Scientist: The target is a DUF952 domain-containing protein from Alphaproteobacteria: MIENTPEFVYRLASAEEWRQAQETGALPRRDIDVKDGYFHLSTREQALKTARLHFAGATDLVALEIPLAAIADKVKFELAPKRGEAFPHYHGDLLSSHVRKAIRLEPNGAAFSFGGDQ

The starting nanobody, numbered sequentially along its chain, is: QVQLQESGGGLVQAGGSLRLSCAASGNTISRYIVGWYRQAPGKEREFVASIDSKGKTNYADSVKGRFTISRDNAKNTVYLQMNSLKPEDTAVYYCAVIVMFSGGRAYLVTYWGQGTQVTVSS

Here is the predicted structure of the unmutated complex.
Amino acid sequence: MIENTPEFVYRLASAEEWRQAQETGALPRRDIDVKDGYFHLSTREQALKTARLHFAGATDLVALEIPLAAIADKVKFELAPKRGEAFPHYHGDLLSSHVRKAIRLEPNGAAFSFGGDQ
Amino acid sequence: QVQLQESGGGLVQAGGSLRLSCAASGNTISRYIVGWYRQAPGKEREFVASIDSKGKTNYADSVKGRFTISRDNAKNTVYLQMNSLKPEDTAVYYCAVIVMFSGGRAYLVTYWGQGTQVTVSS
Repeated sequence: MIENTPEFVYRLASAEEWRQAQETGALPRRDIDVKDGYFHLSTREQALKTARLHFAGATDLVALEIPLAAIADKVKFELAPKRGEAFPHYHGDLLSSHVRKAIRLEPNGAAFSFGGDQ
Repeated sequence: QVQLQESGGGLVQAGGSLRLSCAASGNTISRYIVGWYRQAPGKEREFVASIDSKGKTNYADSVKGRFTISRDNAKNTVYLQMNSLKPEDTAVYYCAVIVMFSGGRAYLVTYWGQGTQVTVSS
């Protein structure tokens, strides 16, 4: 049983996507988000593996930190069978104002680590 | 099963202060995220502030530096101290408790209070 609710959830994005979202006010949906009908998010622990699996080789990747409380009424945690755990899916429009800060993900070989704030 | 009741709202002049209370019953809330939200007429409910079980706080940009969320575990109560109030802060304020259940599938359940009106006159 998971007893602690994660305080933050994360959206992986390129630095350019984040820069554009700050201008437009909204994060863009990727093809998978459009297909599934929600934004794919991660917990902090999930974000690094997601970066390794789906963003390998990226040099401009950021984790956009979002307080769960800011979006909780449209978040569903749903099991991803291939990953064996539940992932946060956000069913609303994801706005730049939802983001508390952007944290650079620094390449470390084939993996990533959380770097300093941007 | 958590029941929440807000109190402390009212009419106040711009520049004034109010302290809202969110009293919980039916279960202890010290282990959960508690948030304050507000809804102005004709607008969607928006996030104001949250506090987690370890006392870490988050604030919407529009209230940062003016509002302070706090928790009194002995009274099973969360507070929102609102200083330097502006007419734009006029809204019904709701508290909410966010609970994650993990029986088979992880689910978030949000328990909402009844709301308390805050009106800030110029």

Colleague: Every structure and binding effect we discuss is computed rather than measured.

Scientist: What does A106->P do in the binder's CDR3?

Colleague: Predicted binding is stronger. Alanine only grazes the target's F77 and A86, whereas proline rests against A86. Its ring may both add nonpolar contact and stiffen the loop. This variant becomes the baseline.

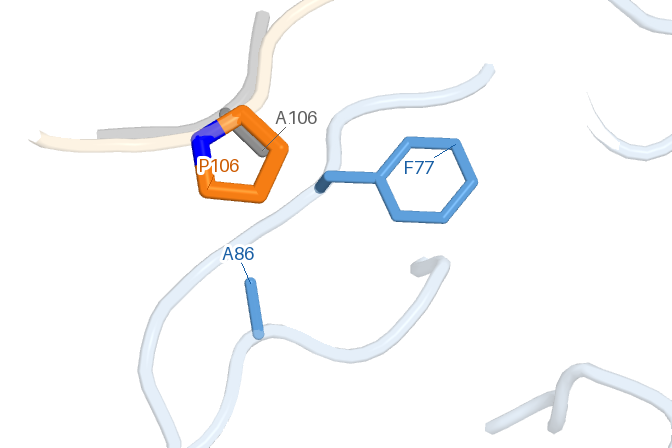
A106->P near target F77 and A86, with the old side chain gray, the new one orange and target residues blue. Each close-up shows one of several predicted models, with close polar atoms joined by dashes; the text goes by what most predictions agree on, which may be fewer bonds.

Scientist: And M100->L, in the same loop?

Colleague: It scores above the baseline and is kept. Like methionine, leucine lies against target T5, P6 and F77 and hydrogen-bonds to T5 through its backbone. Its other backbone bond shifts from target E3 to N4, and binder Y32 gains a hydrogen bond to E3. A branched, less flexible side chain may suit this site.

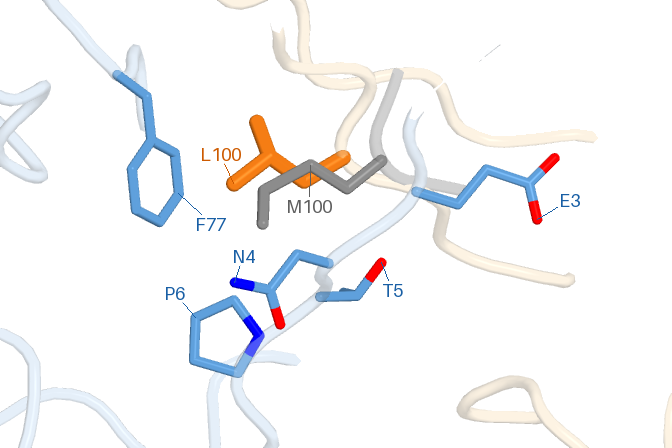
M100->L with target E3, N4, T5, P6 and F77.

Scientist: What about S53->A + L108->E, in CDR2 and CDR3?

Colleague: Computed binding goes down sharply, so neither is kept. Alanine loses serine's hydrogen bond to target E7, and glutamate gives up leucine's hold on target L68, A72, V75 and F77. A charge facing that hydrophobic patch is the likelier cause, though the substitutions are not separated.

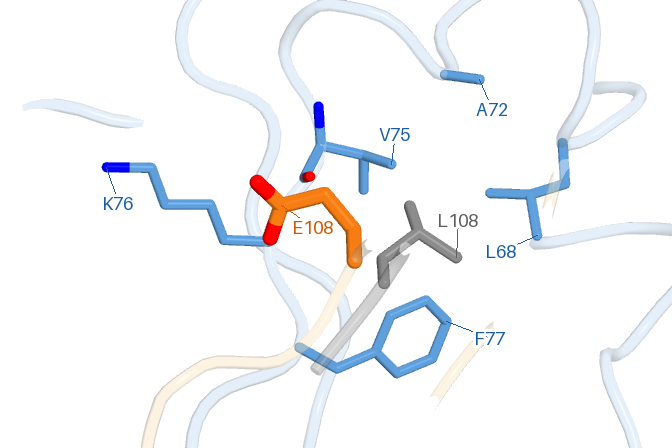
L108->E with target L68, A72, V75, K76 and F77.

Scientist: How does D52->T + S53->G + V99->I fare?

Colleague: It scores about level, and the baseline stays. In CDR2, threonine touches target E7 without aspartate's like charge, but glycine drops the hydrogen bond to E7. In CDR3, isoleucine trades valine's contact with target E3 for a faint one with T5. Gains and losses may cancel.

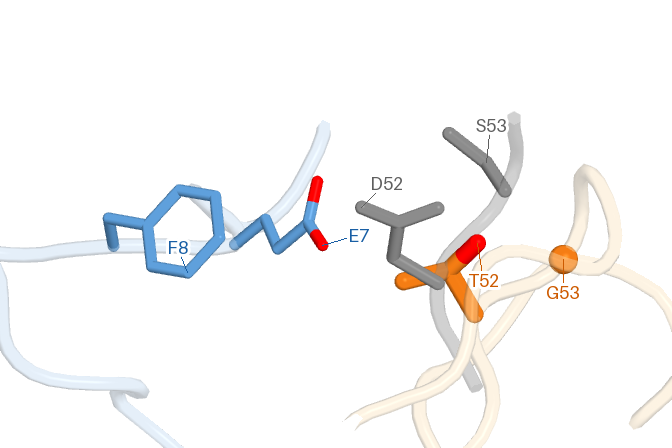
D52->T and S53->G with target E7 and F8.

Scientist: What happens with F101->Y + T110->V, both in CDR3?

Colleague: The variant is predicted to bind better and becomes the baseline. Tyrosine keeps phenylalanine's contacts with target M1 and E3. Valine reaches target A72, where threonine has no lasting contact. Exchanging a hydroxyl for a methyl plausibly extends the nonpolar interface, but the credit belongs to the pair.

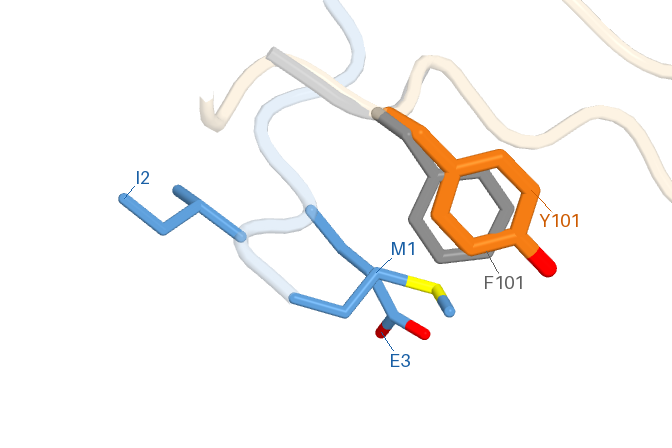
F101->Y with target M1, I2 and E3.

Scientist: And T28->S + I98->L, in CDR1 and CDR3?

Colleague: That is inferior by the score and is dropped. Position 28 has no stable target contact either way. Leucine keeps isoleucine's contacts with target A69 and A72, adding L68 and a backbone hydrogen bond to T5. Meanwhile, binder Y32 and V99 shift from target E3 to I2. Extra contacts at one position need not improve the whole.

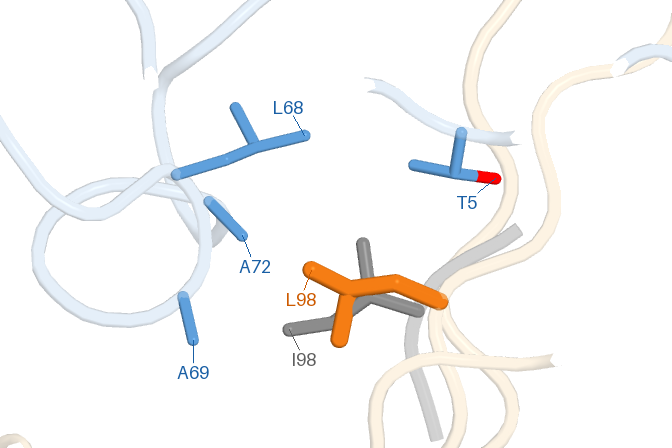
I98->L with target T5, L68, A69 and A72.

Scientist: What does Y32->E do in CDR1?

Colleague: Predicted binding is weaker, so tyrosine stays. It lies against target E3 and hydrogen-bonds to it, while glutamate finds no steady partner. Binder R31 also loses its salt bridge to E3. Repulsion between the glutamates is a reasonable explanation.

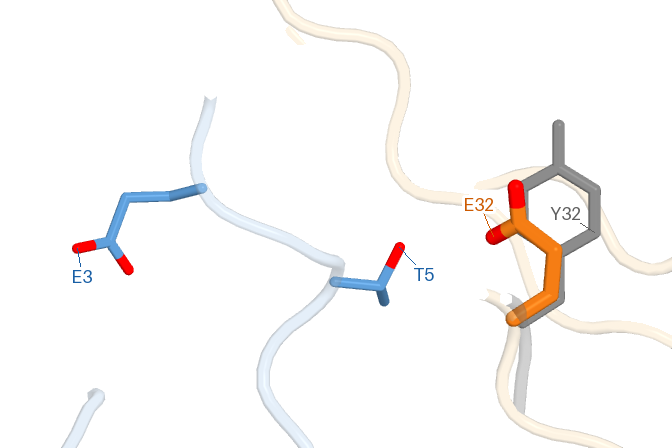
Y32->E with target E3 and T5.

Scientist: How about I98->V?

Colleague: Computed binding is essentially unchanged, and isoleucine stays. Valine still meets target A72 and exchanges A69 for L68. A smaller hydrophobic residue with the same branching near the backbone seems to serve equally well.

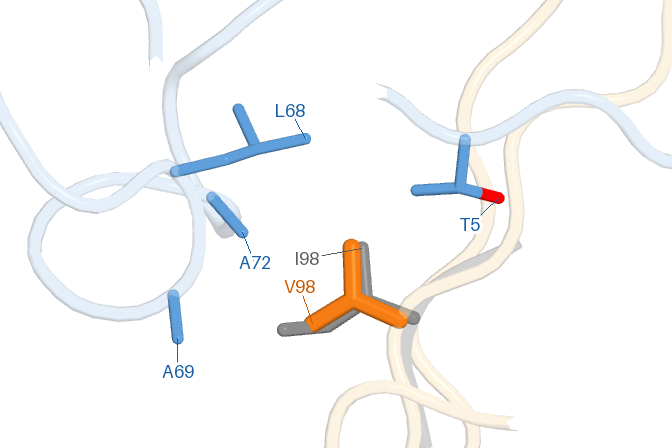
I98->V with target T5, L68, A69 and A72.

Scientist: And I98->L alone?

Colleague: It scores below the baseline and is set aside, so leucine is costly even without T28->S. It again adds target L68 to A69 and A72, while binder Y32 and V99 lose E3. Since valine is tolerated, I infer that this position prefers branching at the beta carbon, which leucine lacks.

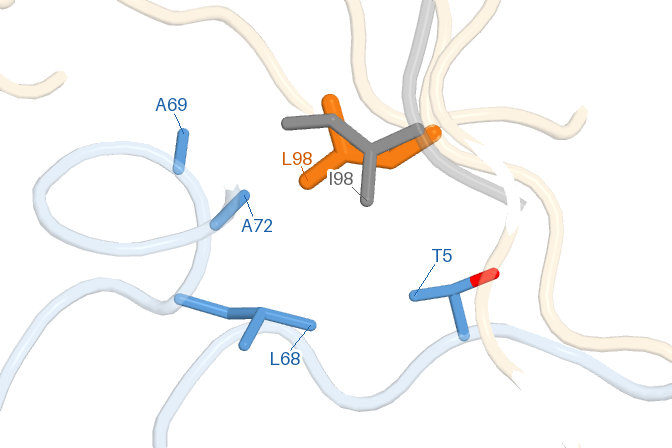
I98->L with target T5, L68, A69 and A72.

Scientist: What comes of S53->G + L108->V?

Colleague: It is predicted to bind far worse and is discarded. The complex cannot be placed reliably, so there are no new contacts to read. In the baseline, S53 just brushes target E7, while L108 spans target L68, A72, V75 and F77. S53->G appears earlier in a neutral variant, so I suspect valine is too short for that patch.

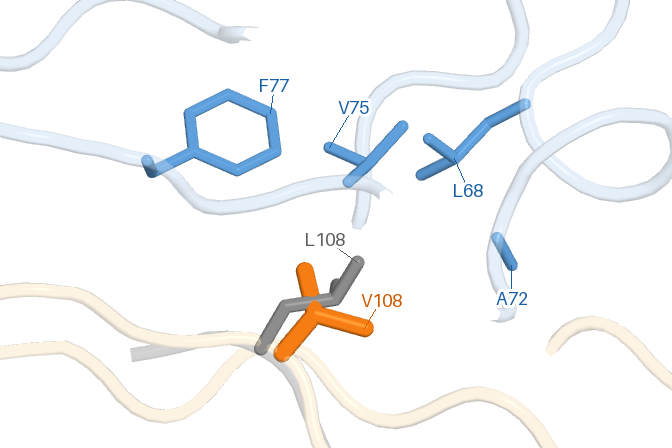
L108->V with target L68, A72, V75 and F77.

Scientist: What about D52->T + S53->G + K56->S, all in CDR2?

Colleague: This variant is superior by the score and becomes the baseline. Threonine removes the negative charge beside target E7, and glycine gives up only a faint contact. Lysine touches target F8 but sits near the positive target R100; serine instead hydrogen-bonds to E7. Relieving both repulsions probably helps. The earlier neutral variant with D52->T + S53->G points toward K56->S, without isolating it.

Binder Y32 and V99 lose target E3 here too, so that loss alone is unlikely to explain the I98->L result.

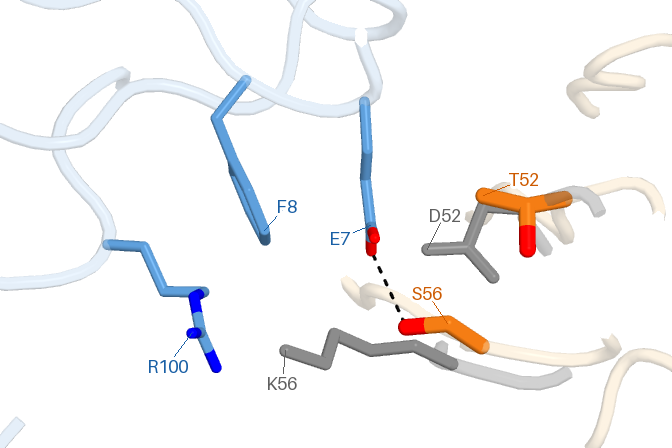
K56->S and D52->T with target E7, F8 and R100.

Scientist: How does T52->Y + S56->H + S102->I compare?

Colleague: Computed binding goes down, and none is kept. Tyrosine retains target E7 and adds a hydrogen bond to the T5 backbone. Histidine keeps serine's bond to E7 and leans on it. In CDR3, isoleucine meets target E3, where serine only skims M1 and N4. Binder N58 loses target F8, perhaps through crowding, but the contacts do not clearly explain the decline.

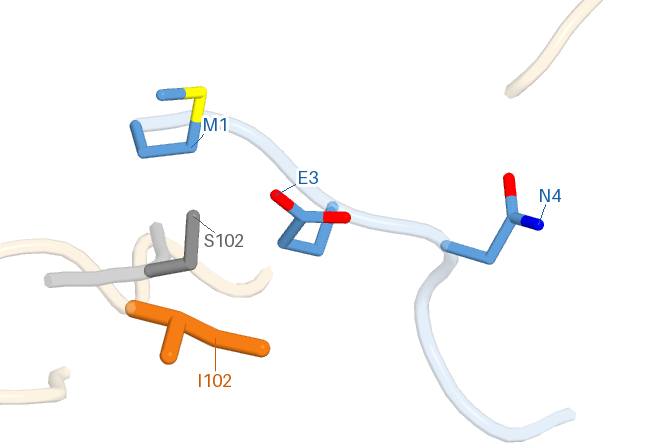
S102->I with target M1, E3 and N4.

Scientist: And S102->R by itself?

Colleague: It scores much like the baseline, which stands. Arginine trades light contacts with target M1 and N4 for equally light ones with N4 and P6. It forms no salt bridge, despite the acidic target E3 nearby.

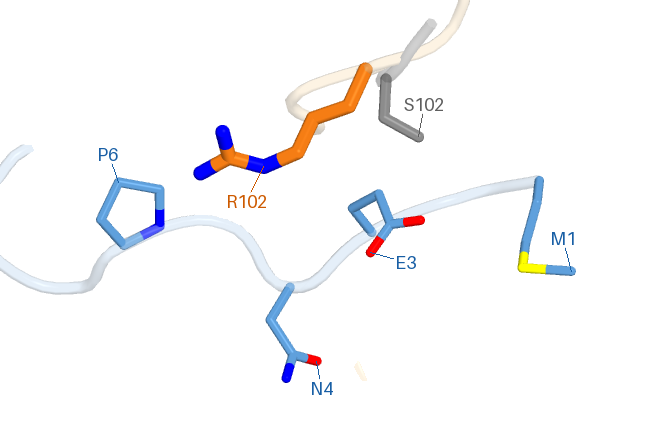
S102->R with target M1, E3, N4 and P6.

Scientist: What about R31->T + S102->N?

Colleague: Predicted binding holds steady, and the pair is not adopted. In CDR1, threonine loses arginine's contacts with target I2 and E3. Asparagine gains contact with E3 and a backbone-to-backbone hydrogen bond with target M1. The effects may offset each other, or both may be small.

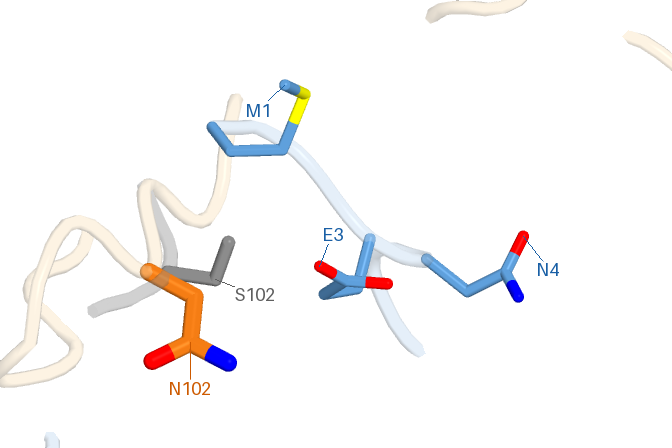
S102->N with target M1, E3 and N4.

Scientist: What does G103->R do in CDR3?

Colleague: The score hardly moves, so glycine stays. Neither residue keeps any contact with the target, which presumably leaves the added charge with nothing to act on.

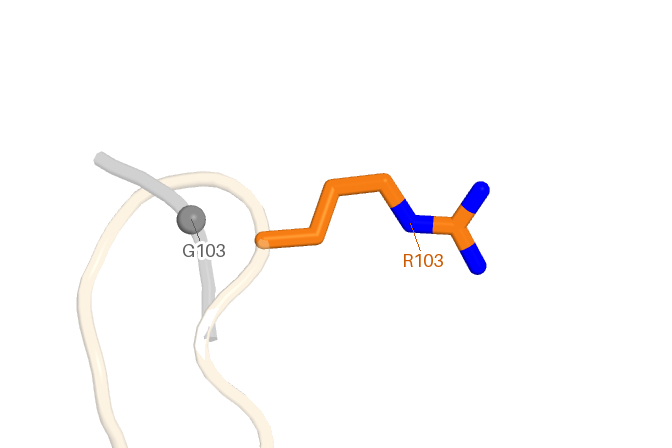
G103->R, with no target residue close enough to be drawn.

Scientist: And L100->V?

Colleague: It is predicted to bind about as well, and leucine stays. Valine preserves the contacts with target T5 and F77 and the backbone hydrogen bond to T5, adding contact with P6 and a backbone bond to N4. Either branched hydrophobic residue appears adequate, perhaps because the backbone does part of the work.

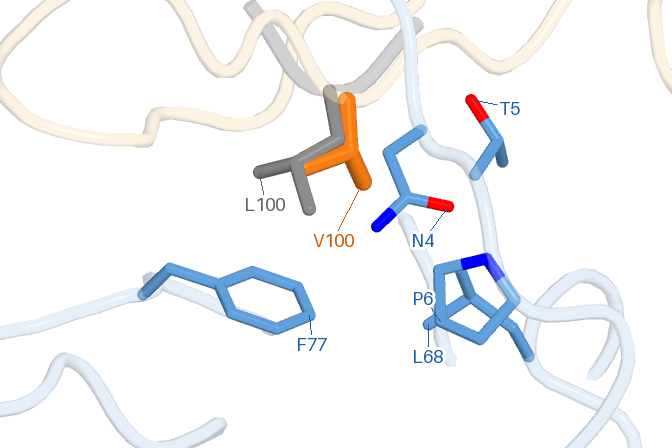
L100->V with target N4, T5, P6, L68 and F77.

Scientist: How does R31->P fare?

Colleague: It scores on a par with the baseline and is not carried forward. Proline loses arginine's contacts with target I2 and E3 without apparent cost, suggesting that they contribute little.

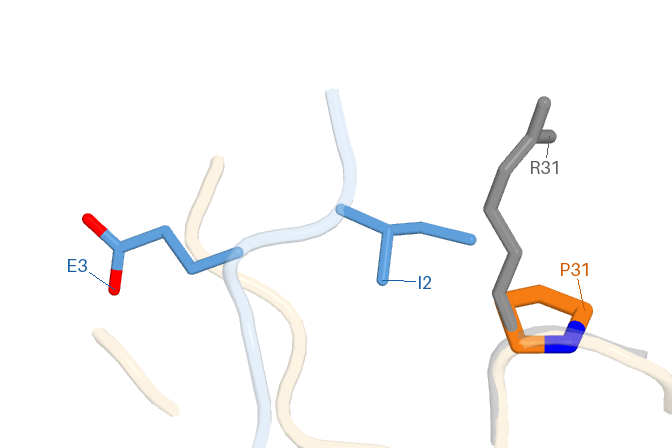
R31->P with target I2 and E3.

Scientist: What happens with I33->S + V110->D, in CDR1 and CDR3?

Colleague: Predicted binding is much weaker, with no dependable arrangement of the complex, and the baseline stays. There, I33 rests on target T5 and V110 on target A72. Both substitutions take away nonpolar surface, and aspartate might also be repelled by target D73. Either or both could be responsible.

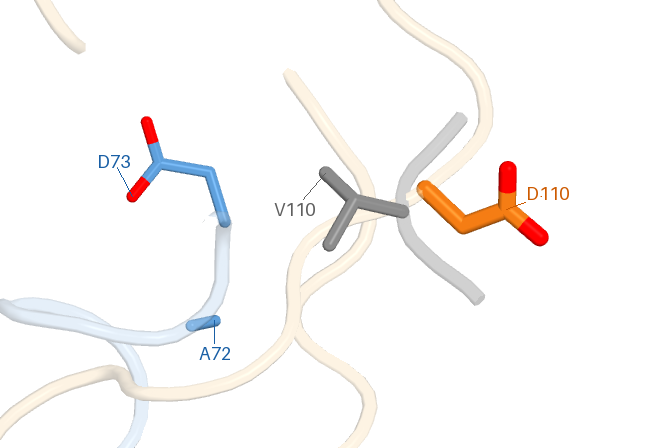
V110->D laid onto the baseline's pose, with target A72 and D73.

Scientist: And I98->E?

Colleague: It scores far below the baseline and is rejected. No trustworthy binding geometry emerges. Isoleucine sits against target A69 and A72, whose methyl groups offer a carboxylate no partner, so burying a charge there is probably very costly.

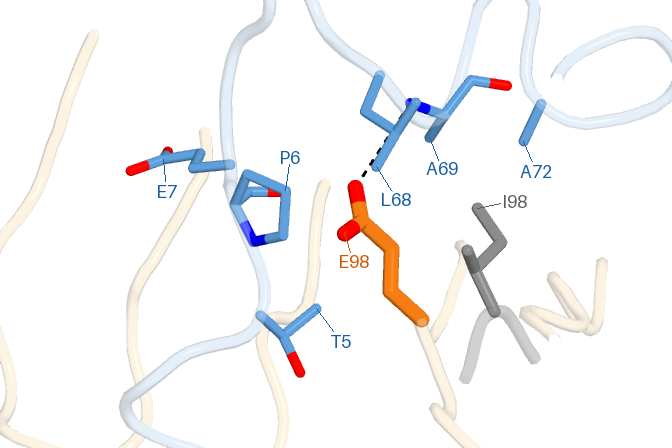
I98->E with target T5, P6, E7, L68, A69 and A72.

Scientist: Which design is best overall?

Colleague: The one carrying D52->T + S53->G + K56->S + M100->L + F101->Y + A106->P + T110->V. It is predicted to bind far better than the starting nanobody, with a confidently modelled interface.

Its sequence is: QVQLQESGGGLVQAGGSLRLSCAASGNTISRYIVGWYRQAPGKEREFVASITGKGSTNYADSVKGRFTISRDNAKNTVYLQMNSLKPEDTAVYYCAVIVLYSGGRPYLVVYWGQGTQVTVSS

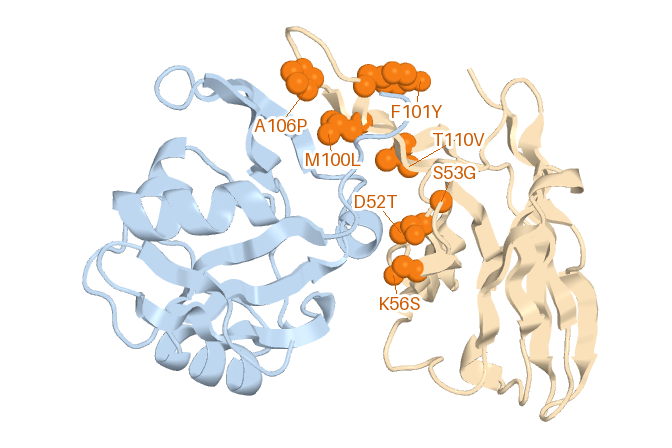
The whole final complex, with the target pale blue, the binder pale orange and side chains that differ from the start as orange spheres.

Scientist: So what does this target want from a binder?

Colleague: The predictions favor hydrophobic coverage of the target's short L68–A70 helix and the neighboring A72, V75 and F77. On the binder, that means isoleucine or valine at 98 and leucine at 108, with V110 against target A72 and P106 against target A86. Framework Y37 and F47, never varied here, also rest on the helix, with Y37 hydrogen-bonding to the A69 backbone.

Along the target's N-terminal stretch, they favor leucine or valine at binder position 100, touching target T5 and F77 and bonding to T5 through the backbone, with binder I33 also against T5. Around target E7 and R100, they favor small, uncharged CDR2 residues: T52 touches E7, while S56 and N58 hydrogen-bond to it. Binder positions 31, 102 and 103 appear tolerant.

They disfavor glutamate at binder positions 32 and 98, and leucine at 98. From combined substitutions, and so less certainly, they also argue against shortening or charging L108, putting polar residues at 33 and 110, using bulky rings at 52 and 56, and placing like charges beside target E7 and R100.